Q: The target is a DUF5615 domain-containing protein from Halobacteria, possibly a single domain of it: MEYRVLVDENTSPRVAETLRGKGITAEHVHGVLSQGADDDSIATFARTNGYVVLTHDADFLDMEVRDDVPVFYYADDTMDTYAIADRVAAVIELVPDPTDLPPVVNVNEWE

The starting design is an antibody Fv, numbered sequentially along each chain: VH: QVQLVQSGAEVKKPGASVKVSCKAFGYTFTDHEIHWVRQAPGQGLEWVGWIYPREGNTNYAQKFQGRVTMTRDTSISTAYMELSRLRSDDTAVYYCARPDDDGQYLAIWGQGTMVTVSS VL: DIQMTQSPSSVSASVGDRVTIACRASESVFISLNWYQQRPGKAPQLLIYAASNLESGVPSRFSGSGSGTDFTLTINSLQPEDFATYYCQQFLPQNYTFGGGTKLEIK

This is the structural model for those sequences.
């Protein structure tokens, strides 16, 4: 099982491009959904297509909004594109099968 | 203005190599993949591969593994595609292209470089 | 590698006609499919991204639909500038694959 990462609208599209440069399948929401898609639409797309959502939005962590979609979360809004992508890649290396991933992973807390 | 400008047409003999360049203008070269797509005369589009200029890593279509090498020089914002052991069926226009800022569709295309392989 | 099969390979049509072009993937690509138009002697231009999203500046007579393995591009009320070759392109996984193309000819 390989990862598919969906980068939400509040995170730079460059994170998705950087992840792809690391060999990880990744999309930014604006490349696959219409502009202005809400969190429910993002969660539905991610669940239907087997994506893990990368988000800075703590509201997305609400179980009703998330709808059982696994999440990479980062709390530190000062992280640049490469730092975010490096943290996500590090988690994927440690948990190679996305079905083993906890429902919410705070990427800032992984070594 | 975002633009990709390619090197000029090449005529090569079978067994030779060709190296096509693609110079980027109007954006931060290291922020975006550069894709290479070819089109033989009267034929369809065929994806060759991509390079991510920041790290220099590449991904090639299986058909081209072992014959293609993609490189870049970030100091002059230029990507290169080298194809070796040329055959007559490698005759094509070779395009470089960049994806859109948000999506995985090729939004910015170079003008194309005709490579002719003949004896 | 995912194979993309377009049909028909060519179609003759008149101005004002409605044309539908099909694209089939060898395995599910969900909605990860783009459509391009290529006029003779020019680089391809994007029409539709992610199966159904119309690119800015593209006339509303173009529409895309489908998901999974079966996709269509529809052109309503053909105009003279629409006589070109059309390509589908998948982007899942990270390898791109183009369909073989559909040449749309006058008459």
């Amino acid at each position: 099982m390989e990862y598919r990462v969906l980068v939400d609208e509040n995170t730079s599209p460059r994170v998705a491009e950087t992840l792809r440069g690391k060999g990880i399948t990744a999309e930014h929401v604006h490349g696959v959904l219409s502009q202005g898609a809400d969190d429910d639409s993002i969660a539905t797309f991610a669940r239907t297509n087997g994506y893990v959502v990368l988000t800075h939005d703590a509201d997305f962590l609400d179980m009703e909004v998330r709808d059982d979609v696994p999440v990479f979360y980062y709390a530190d809004d000062t992280m640049d594109t490469y730092a975010i992508a490096d943290r996500v890649a590090a988690v994927i290396e440690l948990v190679p099968d996305p079905t083993d991933l906890p429902p919410v992973v705070n990427v800032n807390e992984w070594e | 203005q975002v633009q990709l400008v390619q090197s000029g047409a090449e005529v090569k003999k079978p067994g030779a190599s060709v190296k096509v360049s693609c110079k980027a203008f109007g954006y931060t070269f290291t922020d975006h993949e550069i894709h290479w797509v070819r089109q033989a005369p009267g034929q369809g589009l065929e994806w060759v591969g991509w390079i991510y200029p920041r790290e220099g890593n590449t991904n090639y279509a299986q058909k081209f593994q072992g014959r293609v090498t993609m490189t870049r020089d970030t100091s002059i914002s230029t990507a290169y595609m080298e194809l070796s052991r040329l055959r007559s069926d490698d005759t094509a226009v070779y395009y470089c292209a960049r994806p859109d800022d948000d999506g995985q569709y090729l939004a910015i295309w170079g003008q194309g470089t005709m490579v002719t392989v003949s004896s | 590698d995912i194979q993309m099969t377009q049909s028909p390979s060519s179609v003759s049509a008149s101005v004002g006609d409605r044309v539908t072009i099909a694209c089939r993937a060898s395995e599910s690509v969900f909605i990860s499919l783009n459509w391009y138009q290529q006029r003779p002697g020019k680089a391809p231009q994007l029409l539709i991204y992610a199966a159904s999203n119309l690119e800015s500046g593209v006339p509303s007579r173009f529409s895309g639909s489908g998901s999974g393995t079966d996709f269509t591009l529809t052109i309503n009320s053909l105009q003279p500038e629409d006589f070109a070759t059309y390509y589908c392109q998948q982007f899942l996984p990270q390898n791109y694959t183009f369909g073989g193309g559909t040449k749309l000819e006058i008459k």

How does it sit on the target?

A: All structures and binding effects here are computed, not measured. VH CDR-H1 and CDR-H2 lie along the helical stretch from target Arg14 to Lys22 and reach target Tyr82. The VL loops cover a neighboring patch that includes target Val32, Phe45 and Asn49, and both chains meet target Glu27.

Q: What does the first round, VH Gly103Ile in CDR-H3, do?

A: Predicted binding is essentially unchanged. The glycine only grazes target Gly31, and the larger isoleucine finds no lasting partner. The start remains the working design.

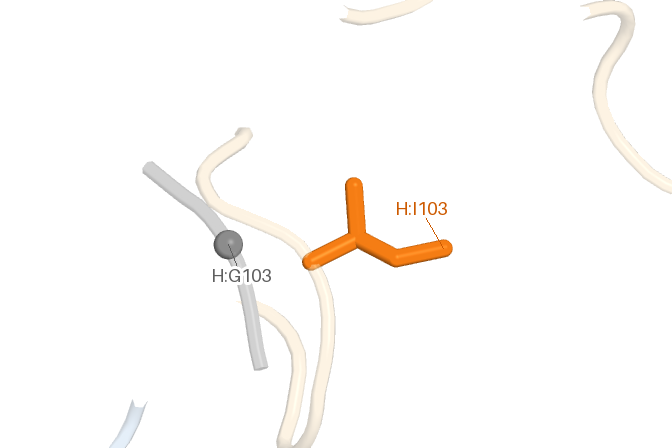
VH Gly103Ile, with the old residue gray and the new orange; target residues are blue in close-ups, though none is near enough here. The close-ups each come from a single predicted structure, whose polar contacts are dashed; a bond that most other predictions lack is treated as absent in the text.

Q: And VL Asn53Arg, in CDR-L2?

A: The predicted effect is negative. Asparagine brushes target Val32 and Ser34, but the arginine variant cannot be placed reliably, so the cause is unclear.

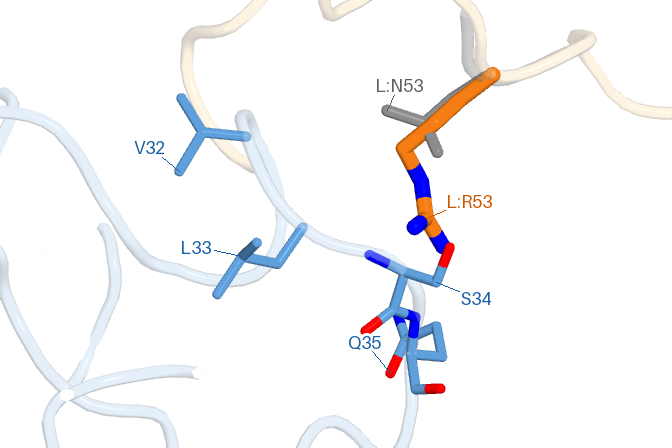
VL Asn53Arg overlaid on the earlier pose, beside target Val32, Leu33, Ser34 and Gln35.

Q: What about VL Pro93Gly, in CDR-L3?

A: Predicted affinity rises sharply, and the substitution enters the working design. Proline has no stable contact, whereas the glycine backbone hydrogen-bonds to target Glu27, and VL Leu92 settles against that residue too. Glycine has the backbone NH that proline lacks, and more flexibility, which probably lets the loop fit the target's strand.

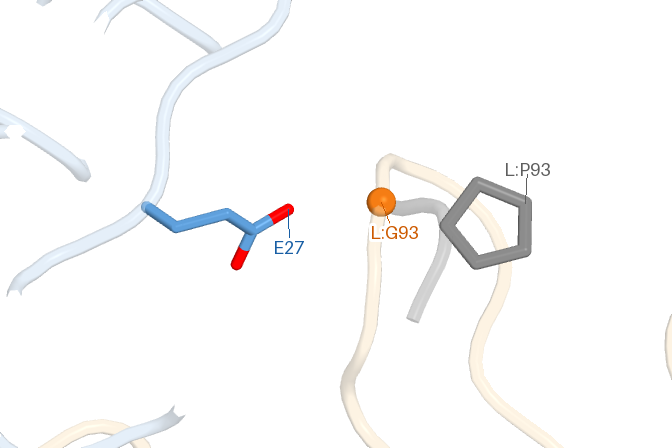
VL Pro93Gly beside target Glu27.

Q: How does VH Gln104Asp, in CDR-H3, fare?

A: The predicted effect is neutral, so glutamine stays. It rests against target Arg20, with which aspartate forms a salt bridge. However, aspartate also nears the like-charged target Glu27, and VH Glu33 loses its own bridge to target Arg20, so gain and cost may cancel.

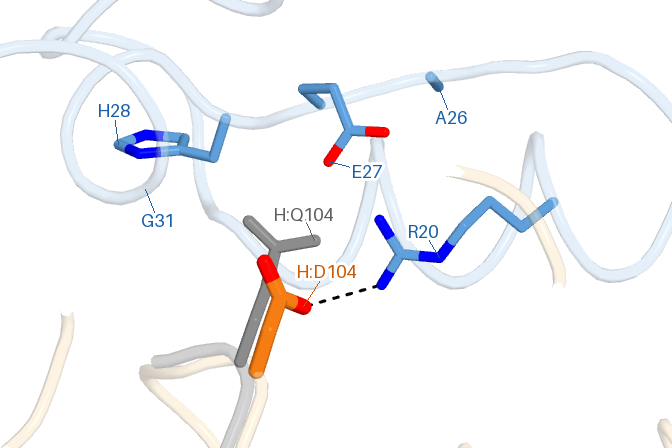
VH Gln104Asp among target Arg20, Glu27 and His28.

Q: What happens with VL Ser32Thr, in CDR-L1?

A: It is predicted to bind far worse. In the working design, serine hydrogen-bonds to the backbone of target Gly31 through both its backbone and its hydroxyl. Threonine keeps neither bond, and VL Phe91 also loses contact with that glycine. The extra methyl group probably does not fit so close an approach.

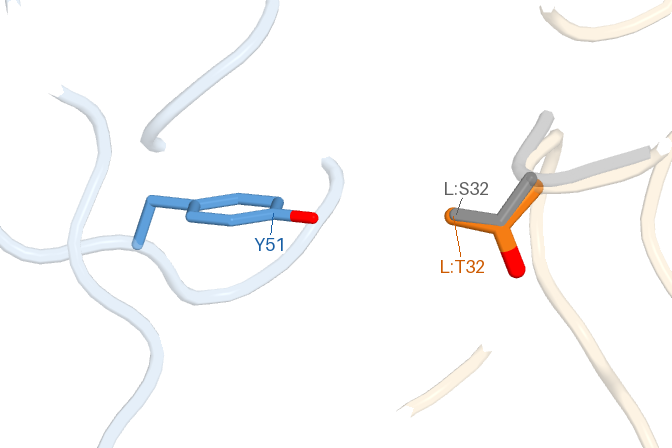
VL Ser32Thr with target Tyr51.

Q: And VH Glu33Leu, in CDR-H1?

A: Predicted binding is greatly improved, and leucine is carried forward. Glutamate forms a salt bridge with target Arg20 but sits near the negative target Glu17. Leucine gives up the bridge while keeping the packing and backbone hydrogen bond to Glu17, plausibly covering it without repulsion. The backbones of VH Thr30 and Asp31 also gain bonds to target Tyr82 and Arg14, respectively.

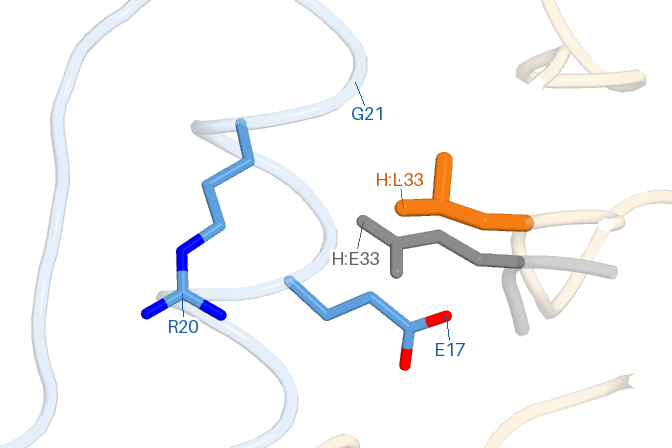
VH Glu33Leu against target Glu17, Arg20 and Gly21.

Q: What does VH Asp102Glu do in CDR-H3?

A: Predicted affinity holds level, and aspartate stays. Either acid leans on target Pro13, and the added length reaches nothing new.

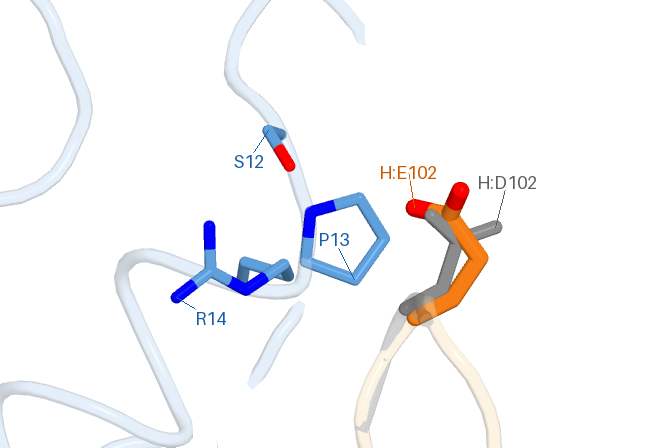
VH Asp102Glu near target Ser12, Pro13 and Arg14.

Q: And VH Pro99Leu, in the same loop?

A: Predicted binding is about the same, so proline remains. Both residues touch target Glu17. Hydrogen bonds shift elsewhere, perhaps offsetting each other: VH Glu55 and VL Tyr96 gain them, while VH Thr30 and Asp31 lose them.

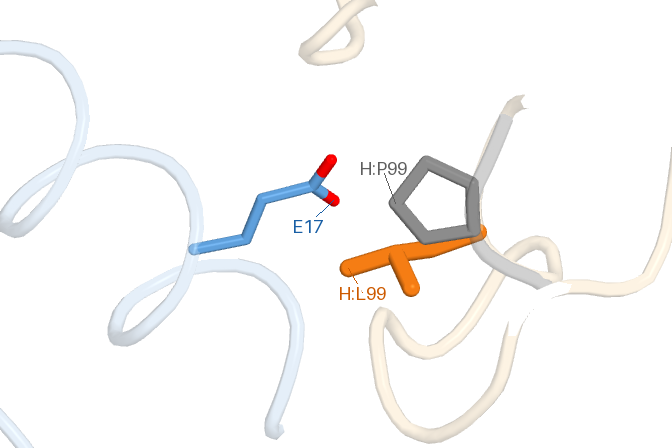
VH Pro99Leu beside target Glu17.

Q: How about VL Phe91Lys, in CDR-L3?

A: It is predicted to bind about equally well and is not adopted. Phenylalanine lies against target Gly31 and makes a backbone hydrogen bond to target Arg20. Lysine trades these for a salt bridge with target Glu27, a benefit possibly cancelled by its closeness to the positive Arg20.

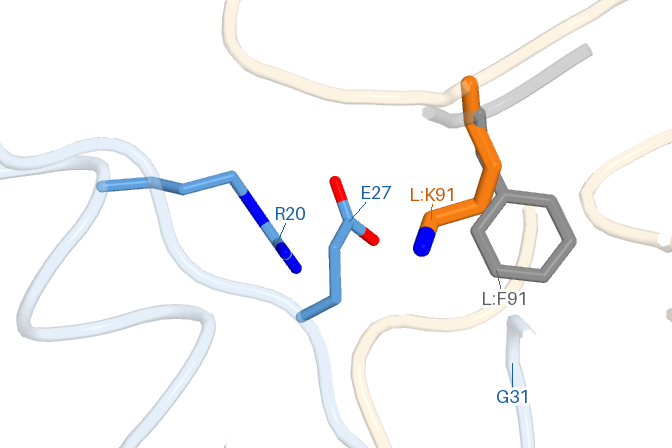
VL Phe91Lys with target Arg20, Glu27 and Gly31.

Q: What comes of VH His32Leu, in CDR-H1?

A: Predicted affinity falls. Leucine preserves the packing against target Arg14 but cannot replace histidine's hydrogen bond to target Glu17. Nearby backbone bonds disappear too, and a new salt bridge from VH Asp101 to target Arg14 apparently does not compensate.

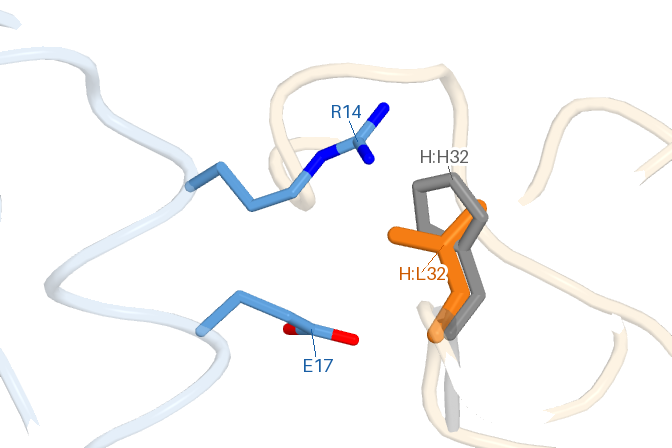
VH His32Leu beside target Arg14 and Glu17.

Q: And next door, VH Leu33Ser?

A: Predicted binding is strongly reduced. Serine keeps the backbone bond to target Glu17 and even adds a side-chain one, but packing against Glu17 vanishes both here and at VH Pro99. This suggests that removing the original charge is not enough, and that the position also needs nonpolar bulk.

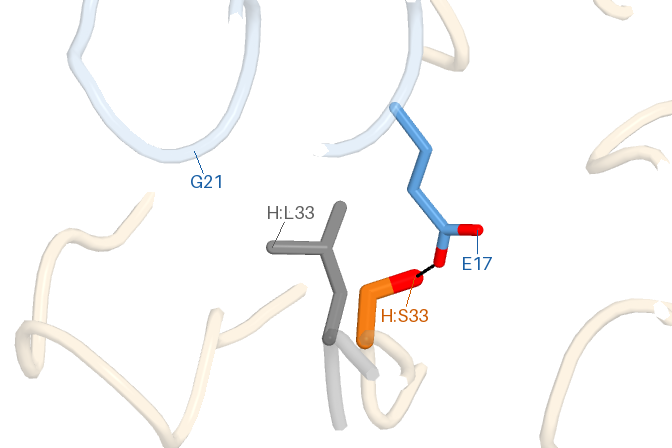
VH Leu33Ser with target Glu17 and Gly21.

Q: What about VH Leu33Ile?

A: Predicted affinity hardly moves, and leucine stays. Isoleucine retains the backbone bond and packing at target Glu17 and also touches target Gly21, consistent with either aliphatic shape filling the space.

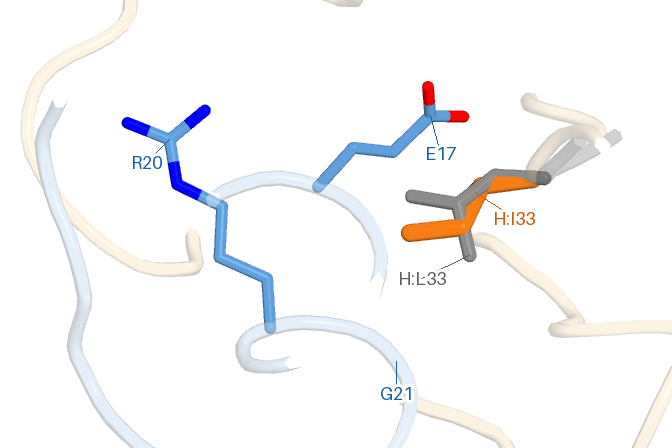
VH Leu33Ile against target Glu17, Arg20 and Gly21.

Q: How does VL Leu92Arg, in CDR-L3, fare?

A: It is predicted to impair binding. Leucine rests on target Glu27. Arginine loses that contact without pairing with the acid, and approaches target Arg4, where repulsion may add to the cost.

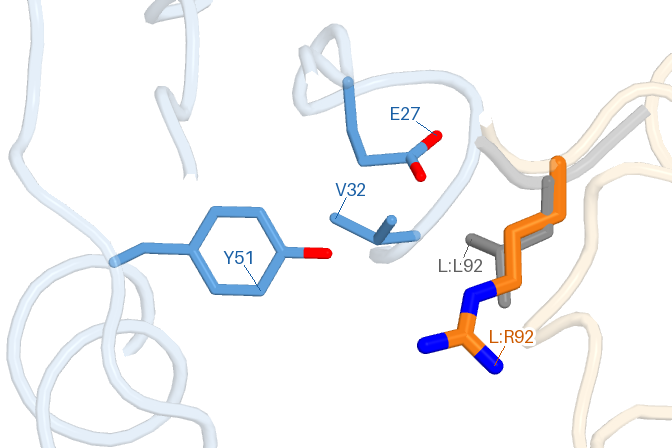
VL Leu92Arg near target Glu27, Val32 and Tyr51.

Q: And VL Phe91Asp, in that loop?

A: The predicted effect is positive, and aspartate joins the working design. The backbone bond to target Arg20 persists, while contact with target Gly31 goes. VL Tyr96 now hydrogen-bonds to target Arg20, and VH Gln104 presses against target Glu17 and Arg20, although VH Asp102 and VL Gln94 give up contacts. A small acid may suit the arginine's surroundings better than phenylalanine or lysine, but it forms no salt bridge, so the benefit looks indirect.

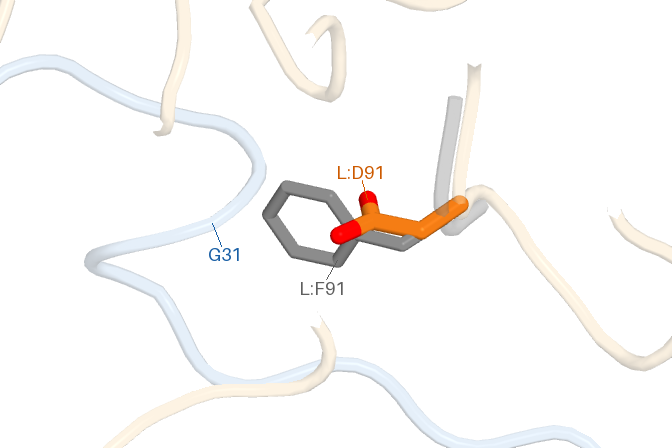
VL Phe91Asp beside target Gly31.

Q: What does VH Tyr52Lys do in CDR-H2?

A: Predicted affinity falls steeply. Tyrosine lies over target Gly21, where the absence of a side chain leaves room for a flat ring. Losing that fit may matter, but the lysine variant has no dependable modelled position, so the explanation is tentative.

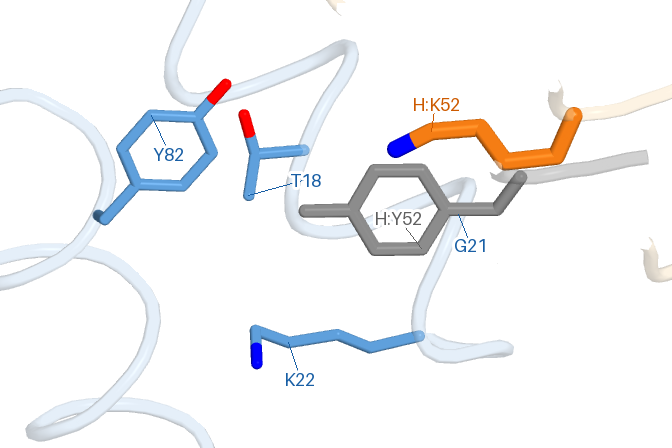
VH Tyr52Lys with target Thr18, Gly21, Lys22 and Tyr82.

Q: And VH Arg54Gly, also in CDR-H2?

A: Predicted binding is practically unchanged, and arginine stays. Glycine loses arginine's packing against target Tyr82, and VH Glu55 takes over hydrogen bonding to that tyrosine from VH Thr30 and Asp31. This edge seems to tolerate different arrangements.

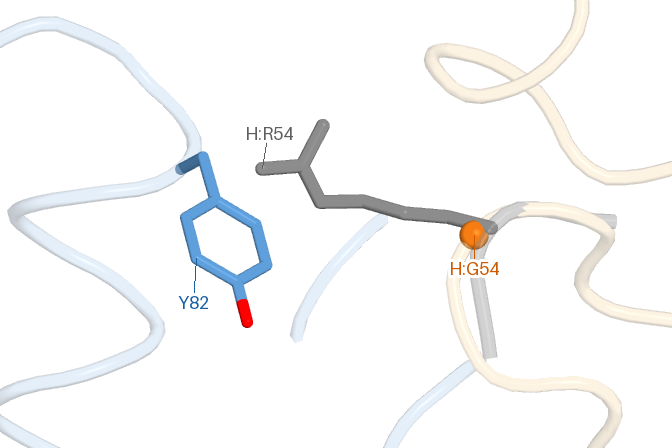
VH Arg54Gly beside target Tyr82.

Q: Which design ranks best overall?

A: The one carrying VH Glu33Leu + VL Phe91Asp + VL Pro93Gly. It is predicted to bind far better than the start, with a confidently modelled interface.

Its sequence is: VH: QVQLVQSGAEVKKPGASVKVSCKAFGYTFTDHLIHWVRQAPGQGLEWVGWIYPREGNTNYAQKFQGRVTMTRDTSISTAYMELSRLRSDDTAVYYCARPDDDGQYLAIWGQGTMVTVSS VL: DIQMTQSPSSVSASVGDRVTIACRASESVFISLNWYQQRPGKAPQLLIYAASNLESGVPSRFSGSGSGTDFTLTINSLQPEDFATYYCQQDLGQNYTFGGGTKLEIK

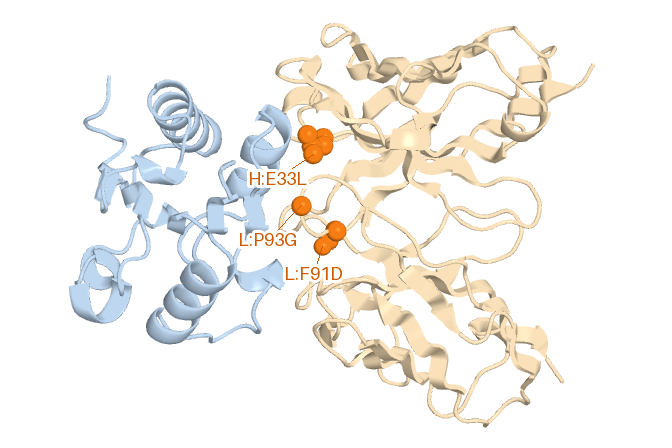
The whole complex, target pale blue and binder pale orange, with VH Glu33Leu + VL Phe91Asp + VL Pro93Gly as orange spheres.

Q: What does this target want from a binder?

A: Along the target helix bearing Glu17, Arg20 and Gly21, the predictions favor a hydrogen-bonding histidine at VH 32, an aliphatic leucine or isoleucine at VH 33 and, with the reason less certain, tyrosine at VH 52. Around target Arg20, Glu27 and Gly31, they favor small residues that allow backbone hydrogen bonds: serine at VL 32, aspartate at VL 91 and glycine at VL 93, with leucine at VL 92 supplying packing.

They disfavor an acid or a small polar residue at VH 33, threonine's branching at VL 32, proline at VL 93, and the positive residues tried at VH 52, VL 53 and VL 92. The substitutions tried in CDR-H3 and at VH 54 make little difference. Close fit appears to count for more than an added salt bridge, especially one that brings like charges together.